A tryptophan on one of the target's helices marked this site, ringed by aromatic, aliphatic and charged side chains from the binder. The target was a bacterial ribbon-helix-helix protein with a CopG domain, and the starting design was an 87-residue minibinder that met it with two helices.

Target: MAKPTTIRIPEDLLDEIDRFVQESNLDRSTYLREVLRKGFFLDKQDRILLKYVRKELSQMEVCKELNWDPWEFLSQLKTRNLFLNIDLEDWLDASEIPS

Starting binder: MTKKEKREKIKAILEFIIGLLEFRMSLFDALSPLREYLKRRAEEYGDKEAAKLLKALDKNFTKIFVATEAGINAGWRELERVKAMPN

The predicted pose of the binder on its target:
């Protein structure tokens, strides 16, 4: 069941959206809902993966939250260049351990 | 001397973590083309043998993923313990 909600959109953004919808011959309402859905899912993925990078969530917890199997998890880490973001010398220097 | 030993321990732990991360990604890279092929055969062509092989592949890959994750997490826990040790 769809619930109405109201947001204020900056005029320049709204004009750009309306122009694009008209030029692309799209249904405005359907387009906005699809963009909102896609944007929400991408933002959720970004936020959950940030928790993984911060060690607040394990790899399994991320997969459960996002409904990913291990293949999708590793694919996403690879695509986002998050797979191996450990520079050994920088990490050792940042840990304040004298040489 | 003690601070040097602490640095060497932390380096070894980081190398262990990095090794597991690299191993898992290398396995992903090696197996992904086969997995994509099996998915296509099972889903688009109804190939029941491909579906059985895909299920077995996913089961075994998940086991490796879980085991390497456990090792990676243990590595991070040990790293924090060593960092907290007095010099």
């Amino acid at each position: 069941m769809a619930k109405p909600t109201t947001i204020r959109i900056p005029e320049d953004l709204l004009d750009e959206i309306d122009r694009f919808v008209q030029e692309s011959n799209l249904d405005r309402s359907t387009y906005l809902r699809e963009v909102l859905r896609k944007g929400f899912f991408l933002d959720k993925q970004d936020r959950i993966l940030l928790k993984y990078v911060r060690k607040e969530l394990s790899q399994m917890e991320v997969c459960k939250e996002l409904n990913w199997d291990p293949w999708e998890f590793l694919s996403q880490l690879k695509t986002r260049n998050l797979f191996l973001n450990i520079d050994l010398e920088d990490w050792l220097d940042a840990s304040e351990i004298p040489s | 001397m003690t601070k040097k030993e602490k640095r060497e321990k932390i380096k070894a732990i980081l190398e262990f973590i990095i090794g597991l991360l690299e191993f898992r990604m290398s396995l992903f890279d090696a197996l992904s083309p086969l997995r994509e092929y099996l998915k296509r055969r099972a889903e688009e062509y109804g190939d029941k043998e491909a579906a059985k092989l895909l299920k077995a592949l996913d089961k075994n890959f998940t086991k490796i993923f879980v085991a390497t994750e456990a090792g990676i997490n243990a590595g991070w826990r040990e790293l924090e313990r060593v960092k907290a040790m007095p010099n």

The structures, and the effect of every substitution, were computed predictions rather than measurements. Each mutant was made from the best design so far, called the baseline, and compared with it.

## K3→R and F28→I

When K3→R and F28→I were introduced into the first helix, predicted binding declined, and both were dropped. Binder position 3 still touched target P98, while I28 kept target W71 and L74 but lost S75. The smaller, branched side chain may have covered this patch less well, though its effect was not isolated.

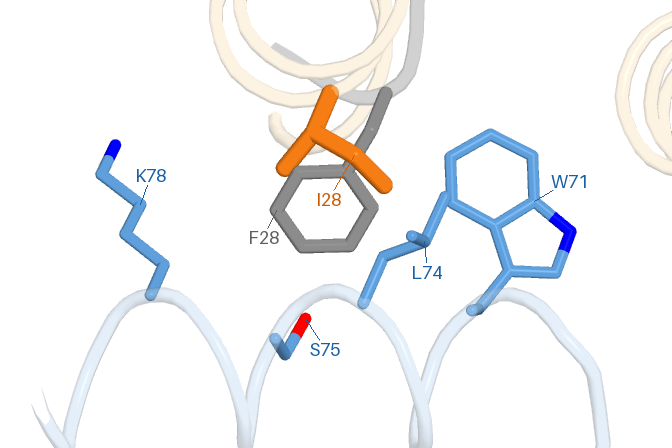
F28→I beside target W71, L74, S75 and K78, with the old side chain gray, the new one orange and target residues blue. Dashes in these pictures mark polar contacts in a single prediction; some don't hold up in repeat predictions, and the text doesn't count them.

## L14→V and L79→F

In the model, L14→V and L79→F, one in each helix, left binding no better or worse, so the baseline stood. Valine preserved the contacts with target L88 and W91. Phenylalanine stayed against W91 and also reached target S95.

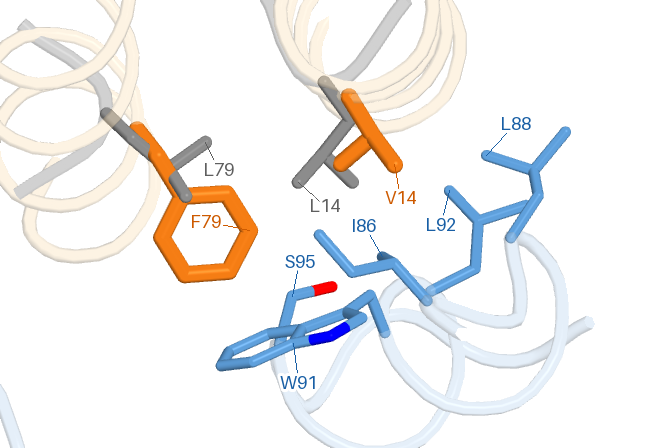
L14→V and L79→F with target I86, L88, W91, L92 and S95.

## L21→Q and R24→Q

After L21→Q and R24→Q in the first helix, the binder showed a gain in predicted affinity. Its Q21 still lay against target L84 and added a hydrogen bond to Y52, which leucine's side chain could not form. Binder Q24 preserved arginine's contacts with target Q59 and L74. The added bond plausibly helped, but either substitution could have contributed. Both entered the baseline.

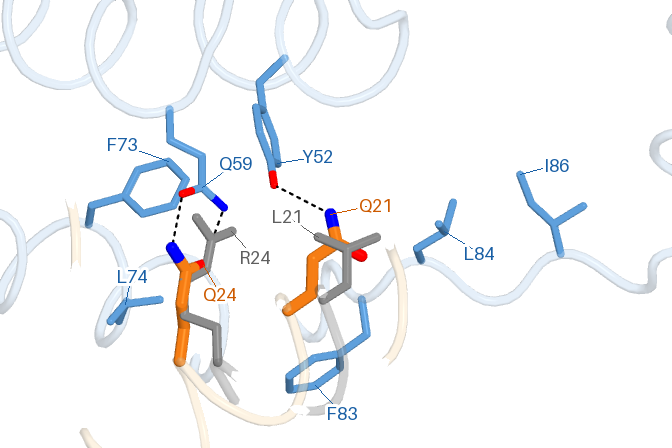
L21→Q and R24→Q with target Y52, Q59, L74 and L84.

## K3→V and N87→W

K3→V and N87→W, at opposite ends of the binder, registered as essentially no change in computed binding and were not kept. Both new side chains rested on P98 near the target's terminus, where extra hydrophobic contact seemed to offer little.

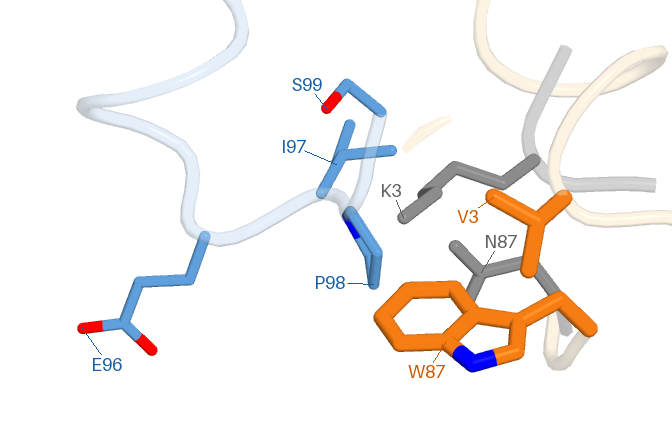
K3→V and N87→W with target E96, I97, P98 and S99.

## Q21→M and F28→M

Q21→M with F28→M left predicted binding about as it was, and the baseline stayed. Binder M21 traded the hydrogen bond to target Y52 for contact with F83 and I86, perhaps an even exchange. Flexible M28 reached target W71, L74 and S75, as the ring had.

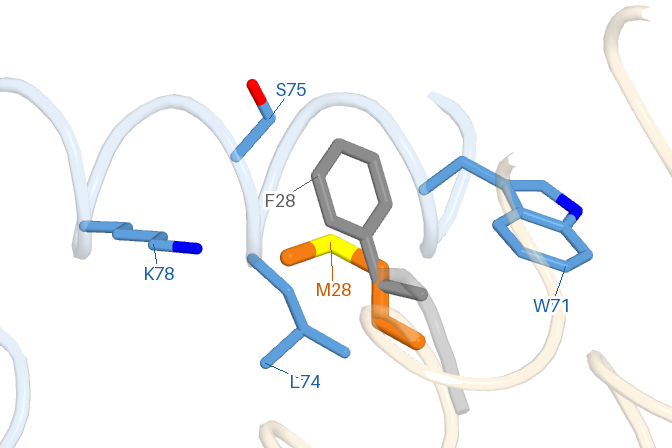
F28→M with target W71, L74, S75 and K78.

## M25→Q and R35→H

Predicted affinity for the first-helix mutant carrying M25→Q and R35→H stayed about the same. Binder Q25 lost target L74 but held K78 and F83. Binder H35 gave up a salt bridge to target D69 and hydrogen-bonded to W71, which may have compensated. Neither was retained.

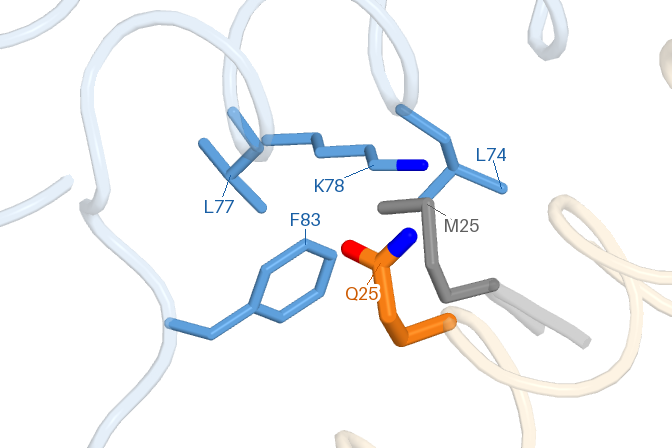
M25→Q with target L74, L77, K78 and F83.

## I18→M and F65→L

When I18→M and F65→L were introduced, modelled binding held steady, leaving the baseline in place. On the second helix, L65 kept target P70 and L74 but lost Q59, M60, C63 and F73. The binder shifted, and new first-helix contacts, including M18 against target I86, may have offset the loss.

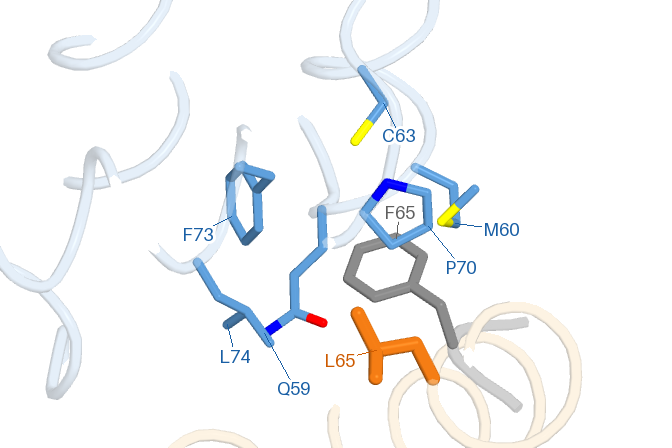
F65→L with target Q59, M60, C63, P70, F73 and L74.

## F28→D and D58→L

In the model, F28→D and D58→L appeared to make binding worse, and both were discarded. Binder D28 formed a salt bridge with target K78 but left W71 and S75. Binder L58 touched W71 without aspartate's hydrogen bond, and the binder moved on the target. Disturbing the tryptophan's surroundings probably cost more than the ion pair returned.

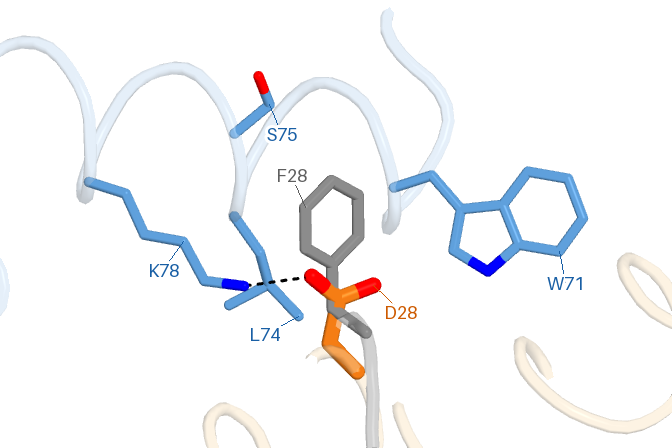
F28→D with target W71, L74, S75 and K78.

## R35→K and E69→R

After R35→K and E69→R, the binder showed a large loss in predicted affinity, so the baseline stood. Its K35 lacked the salt bridge to target D69. On the second helix, R69 lost glutamate's hydrogen bonds to target S58 and the backbone of Q59 and M60. An earlier mutant had tolerated losing that salt bridge, making position 69 the likelier cause.

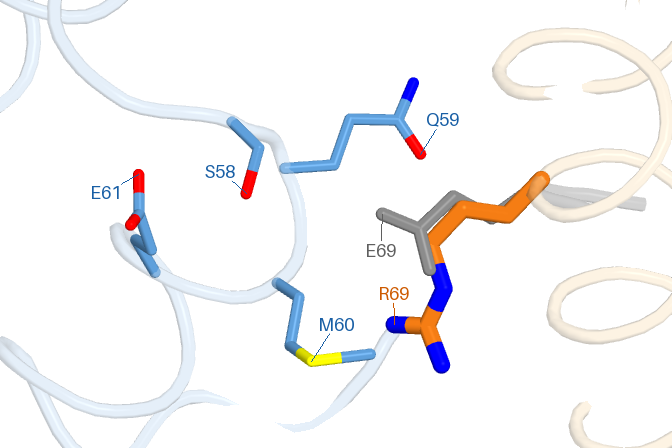
E69→R with target S58, Q59, M60 and E61.

## R7→D and Q24→T

R7→D and Q24→T amounted to a predicted regression and were set aside. Binder D7 replaced a positive charge with a negative one, ending the salt bridge to target E89. The shorter T24 still touched target L74 but no longer hydrogen-bonded to Q59. Either loss could have mattered.

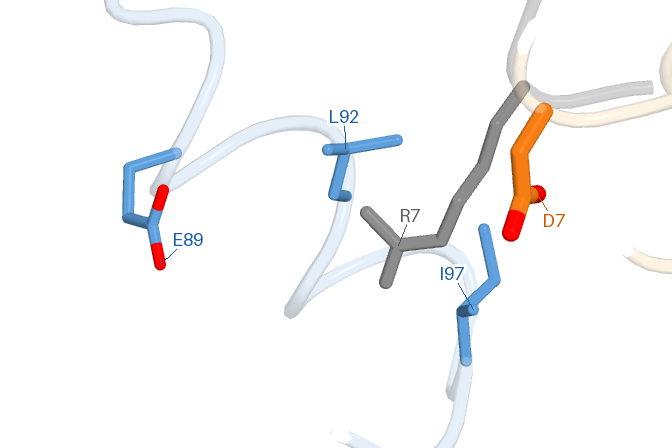
R7→D with target E89, L92 and I97.

## E69→D and W76→Y

E69→D and W76→Y in the second helix strengthened predicted binding, and both joined the baseline. Aspartate lost the bond to target S58 but preserved those to the backbone of Q59 and M60. Tyrosine stayed against target K55 and hydrogen-bonded to both the side chain and backbone of N85. Its hydroxyl, able to donate and accept, offered a plausible explanation, although the substitutions were not tested separately.

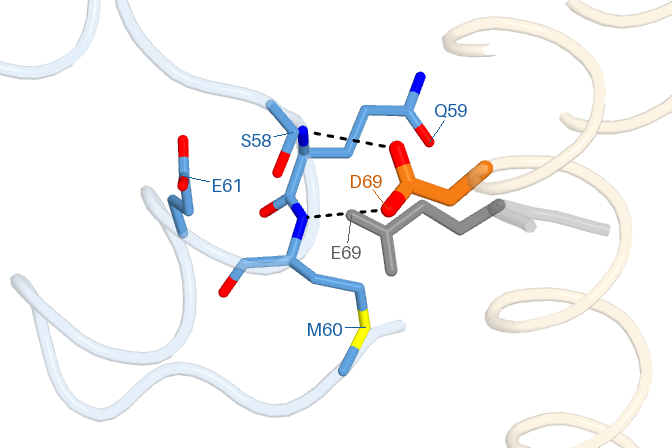
E69→D with target S58, Q59, M60 and E61.

## Q21→N and F65→W

Predicted affinity went down for the Q21→N and F65→W mutant, which was not kept. In the new baseline, binder Q21 hydrogen-bonded to the backbone of target N85, whereas the shorter asparagine scarcely reached the target. Binder W65 gained a bond to target Q59 but lost F73 and L74, suggesting a poorer fit for the larger ring.

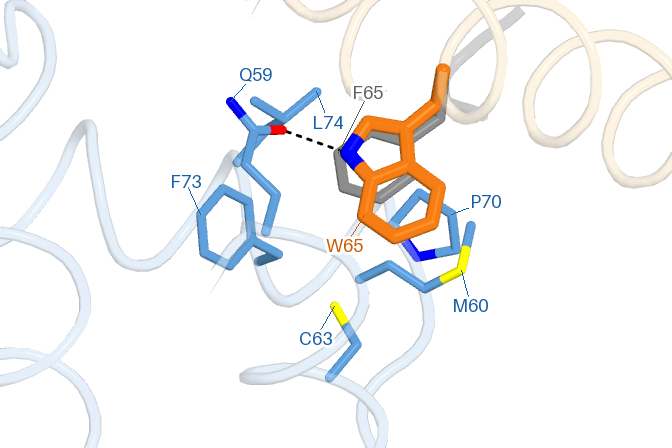
F65→W with target Q59, M60, C63, P70, F73 and L74.

## L14→I and I72→W

When L14→I and I72→W were introduced, computed binding declined, and the baseline stayed. Binder I14 lost target I86 and W91 while gaining A94. Binder W72 settled against target Q59, but nearby Y76 lost its bond to the side chain of target N85. Branching at position 14 was a doubtful explanation alone, since valine had been tolerated earlier.

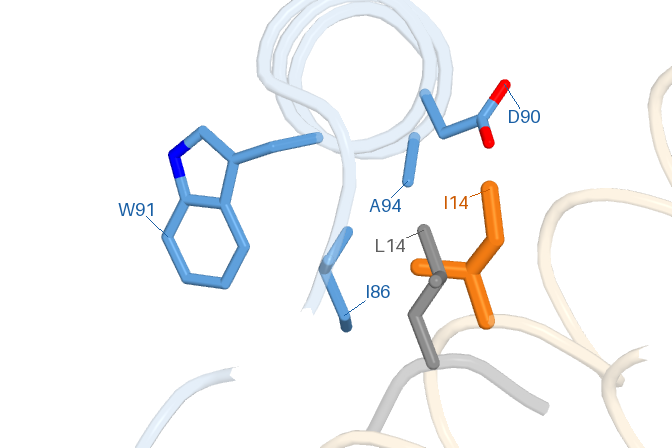
L14→I with target I86, D90, W91 and A94.

## D69→L and Y76→F

In the model, D69→L and Y76→F left the binder far worse at binding, and both were rejected. Leucine still touched target Q59 and M60 but could not hydrogen-bond to their backbone. Phenylalanine, lacking the hydroxyl, lost the bonds to target N85 and lay against I86. Nonpolar contact apparently could not replace these polar links.

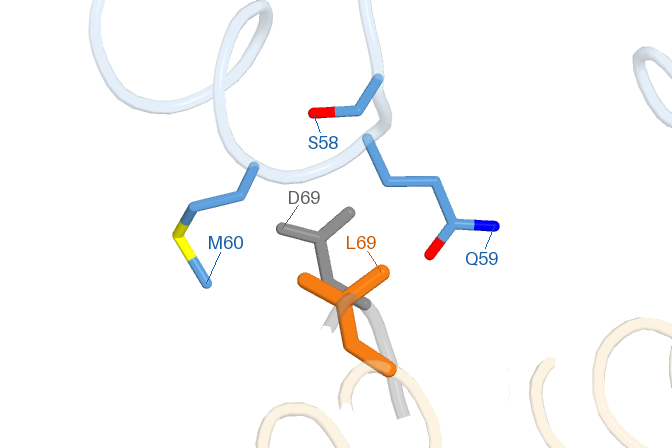
D69→L with target S58, Q59 and M60.

## E22→A and R35→H

E22→A with R35→H left expected binding essentially unchanged, and neither was adopted. Binder position 22 only grazed the target with either side chain. Histidine again exchanged the salt bridge to target D69 for a hydrogen bond to W71.

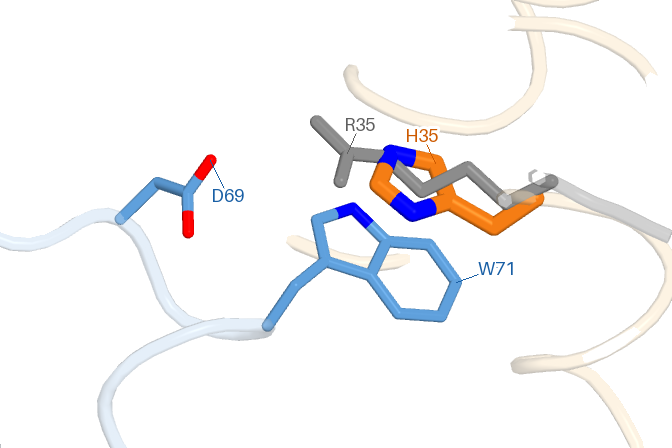
R35→H with target D69 and W71.

## L14→Y and F61→M

Predicted affinity for the L14→Y and F61→M mutant stayed about level, so the baseline remained. Binder Y14 kept leucine's contacts and added a hydrogen bond to target D90, while M61 held target W71 but lost P70 and L74. Gain and loss may have cancelled.

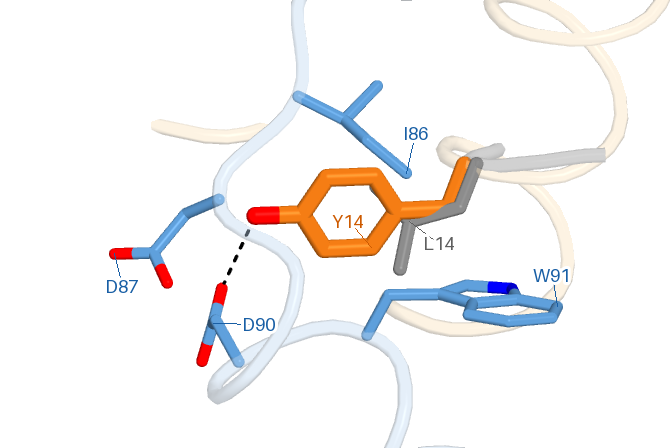
L14→Y with target I86, D87, D90 and W91.

## What the target favored

The best design carried L21→Q, R24→Q, E69→D and W76→Y, and was predicted to bind far better than the start.

Final binder: MTKKEKREKIKAILEFIIGLQEFQMSLFDALSPLREYLKRRAEEYGDKEAAKLLKALDKNFTKIFVATDAGINAGYRELERVKAMPN

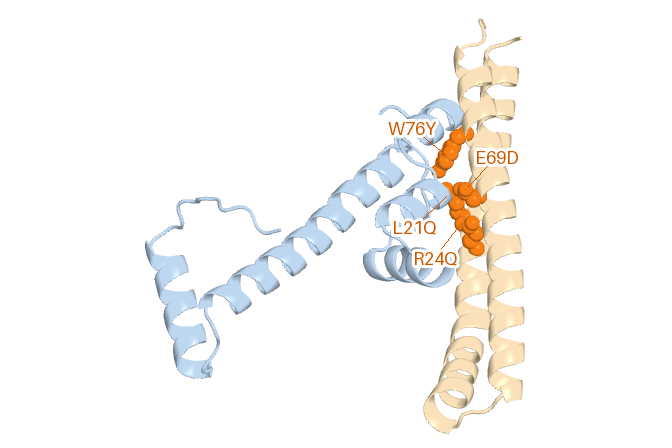
The final complex, with the target pale blue, the binder pale orange and side chains that differ from the start as orange spheres.

The predictions favored a hydrophobic center, with binder F28, F61 and F65 covering the target surface around P70, W71 and L74, and binder D58 hydrogen-bonding to W71. Methionine at 28 or 61 and leucine at 65 were tolerated, though all evidence came from paired substitutions.

Beyond that center, the predictions favored hydrogen-bonding side chains of suitable reach: a carboxylate at binder position 69 for the backbone of target Q59 and M60, glutamine at 24 for target Q59, and glutamine at 21 and tyrosine at 76 for target N85. Binder position 35 accepted arginine or histidine.

Mutants with isoleucine or aspartate at binder position 28, tryptophan at 65, aspartate at 7, or shortened side chains at 21 or 24 were predicted to bind less well. Above all, the predictions argued against removing the binder's carboxylate at 69, a change shared by both of the steepest losses.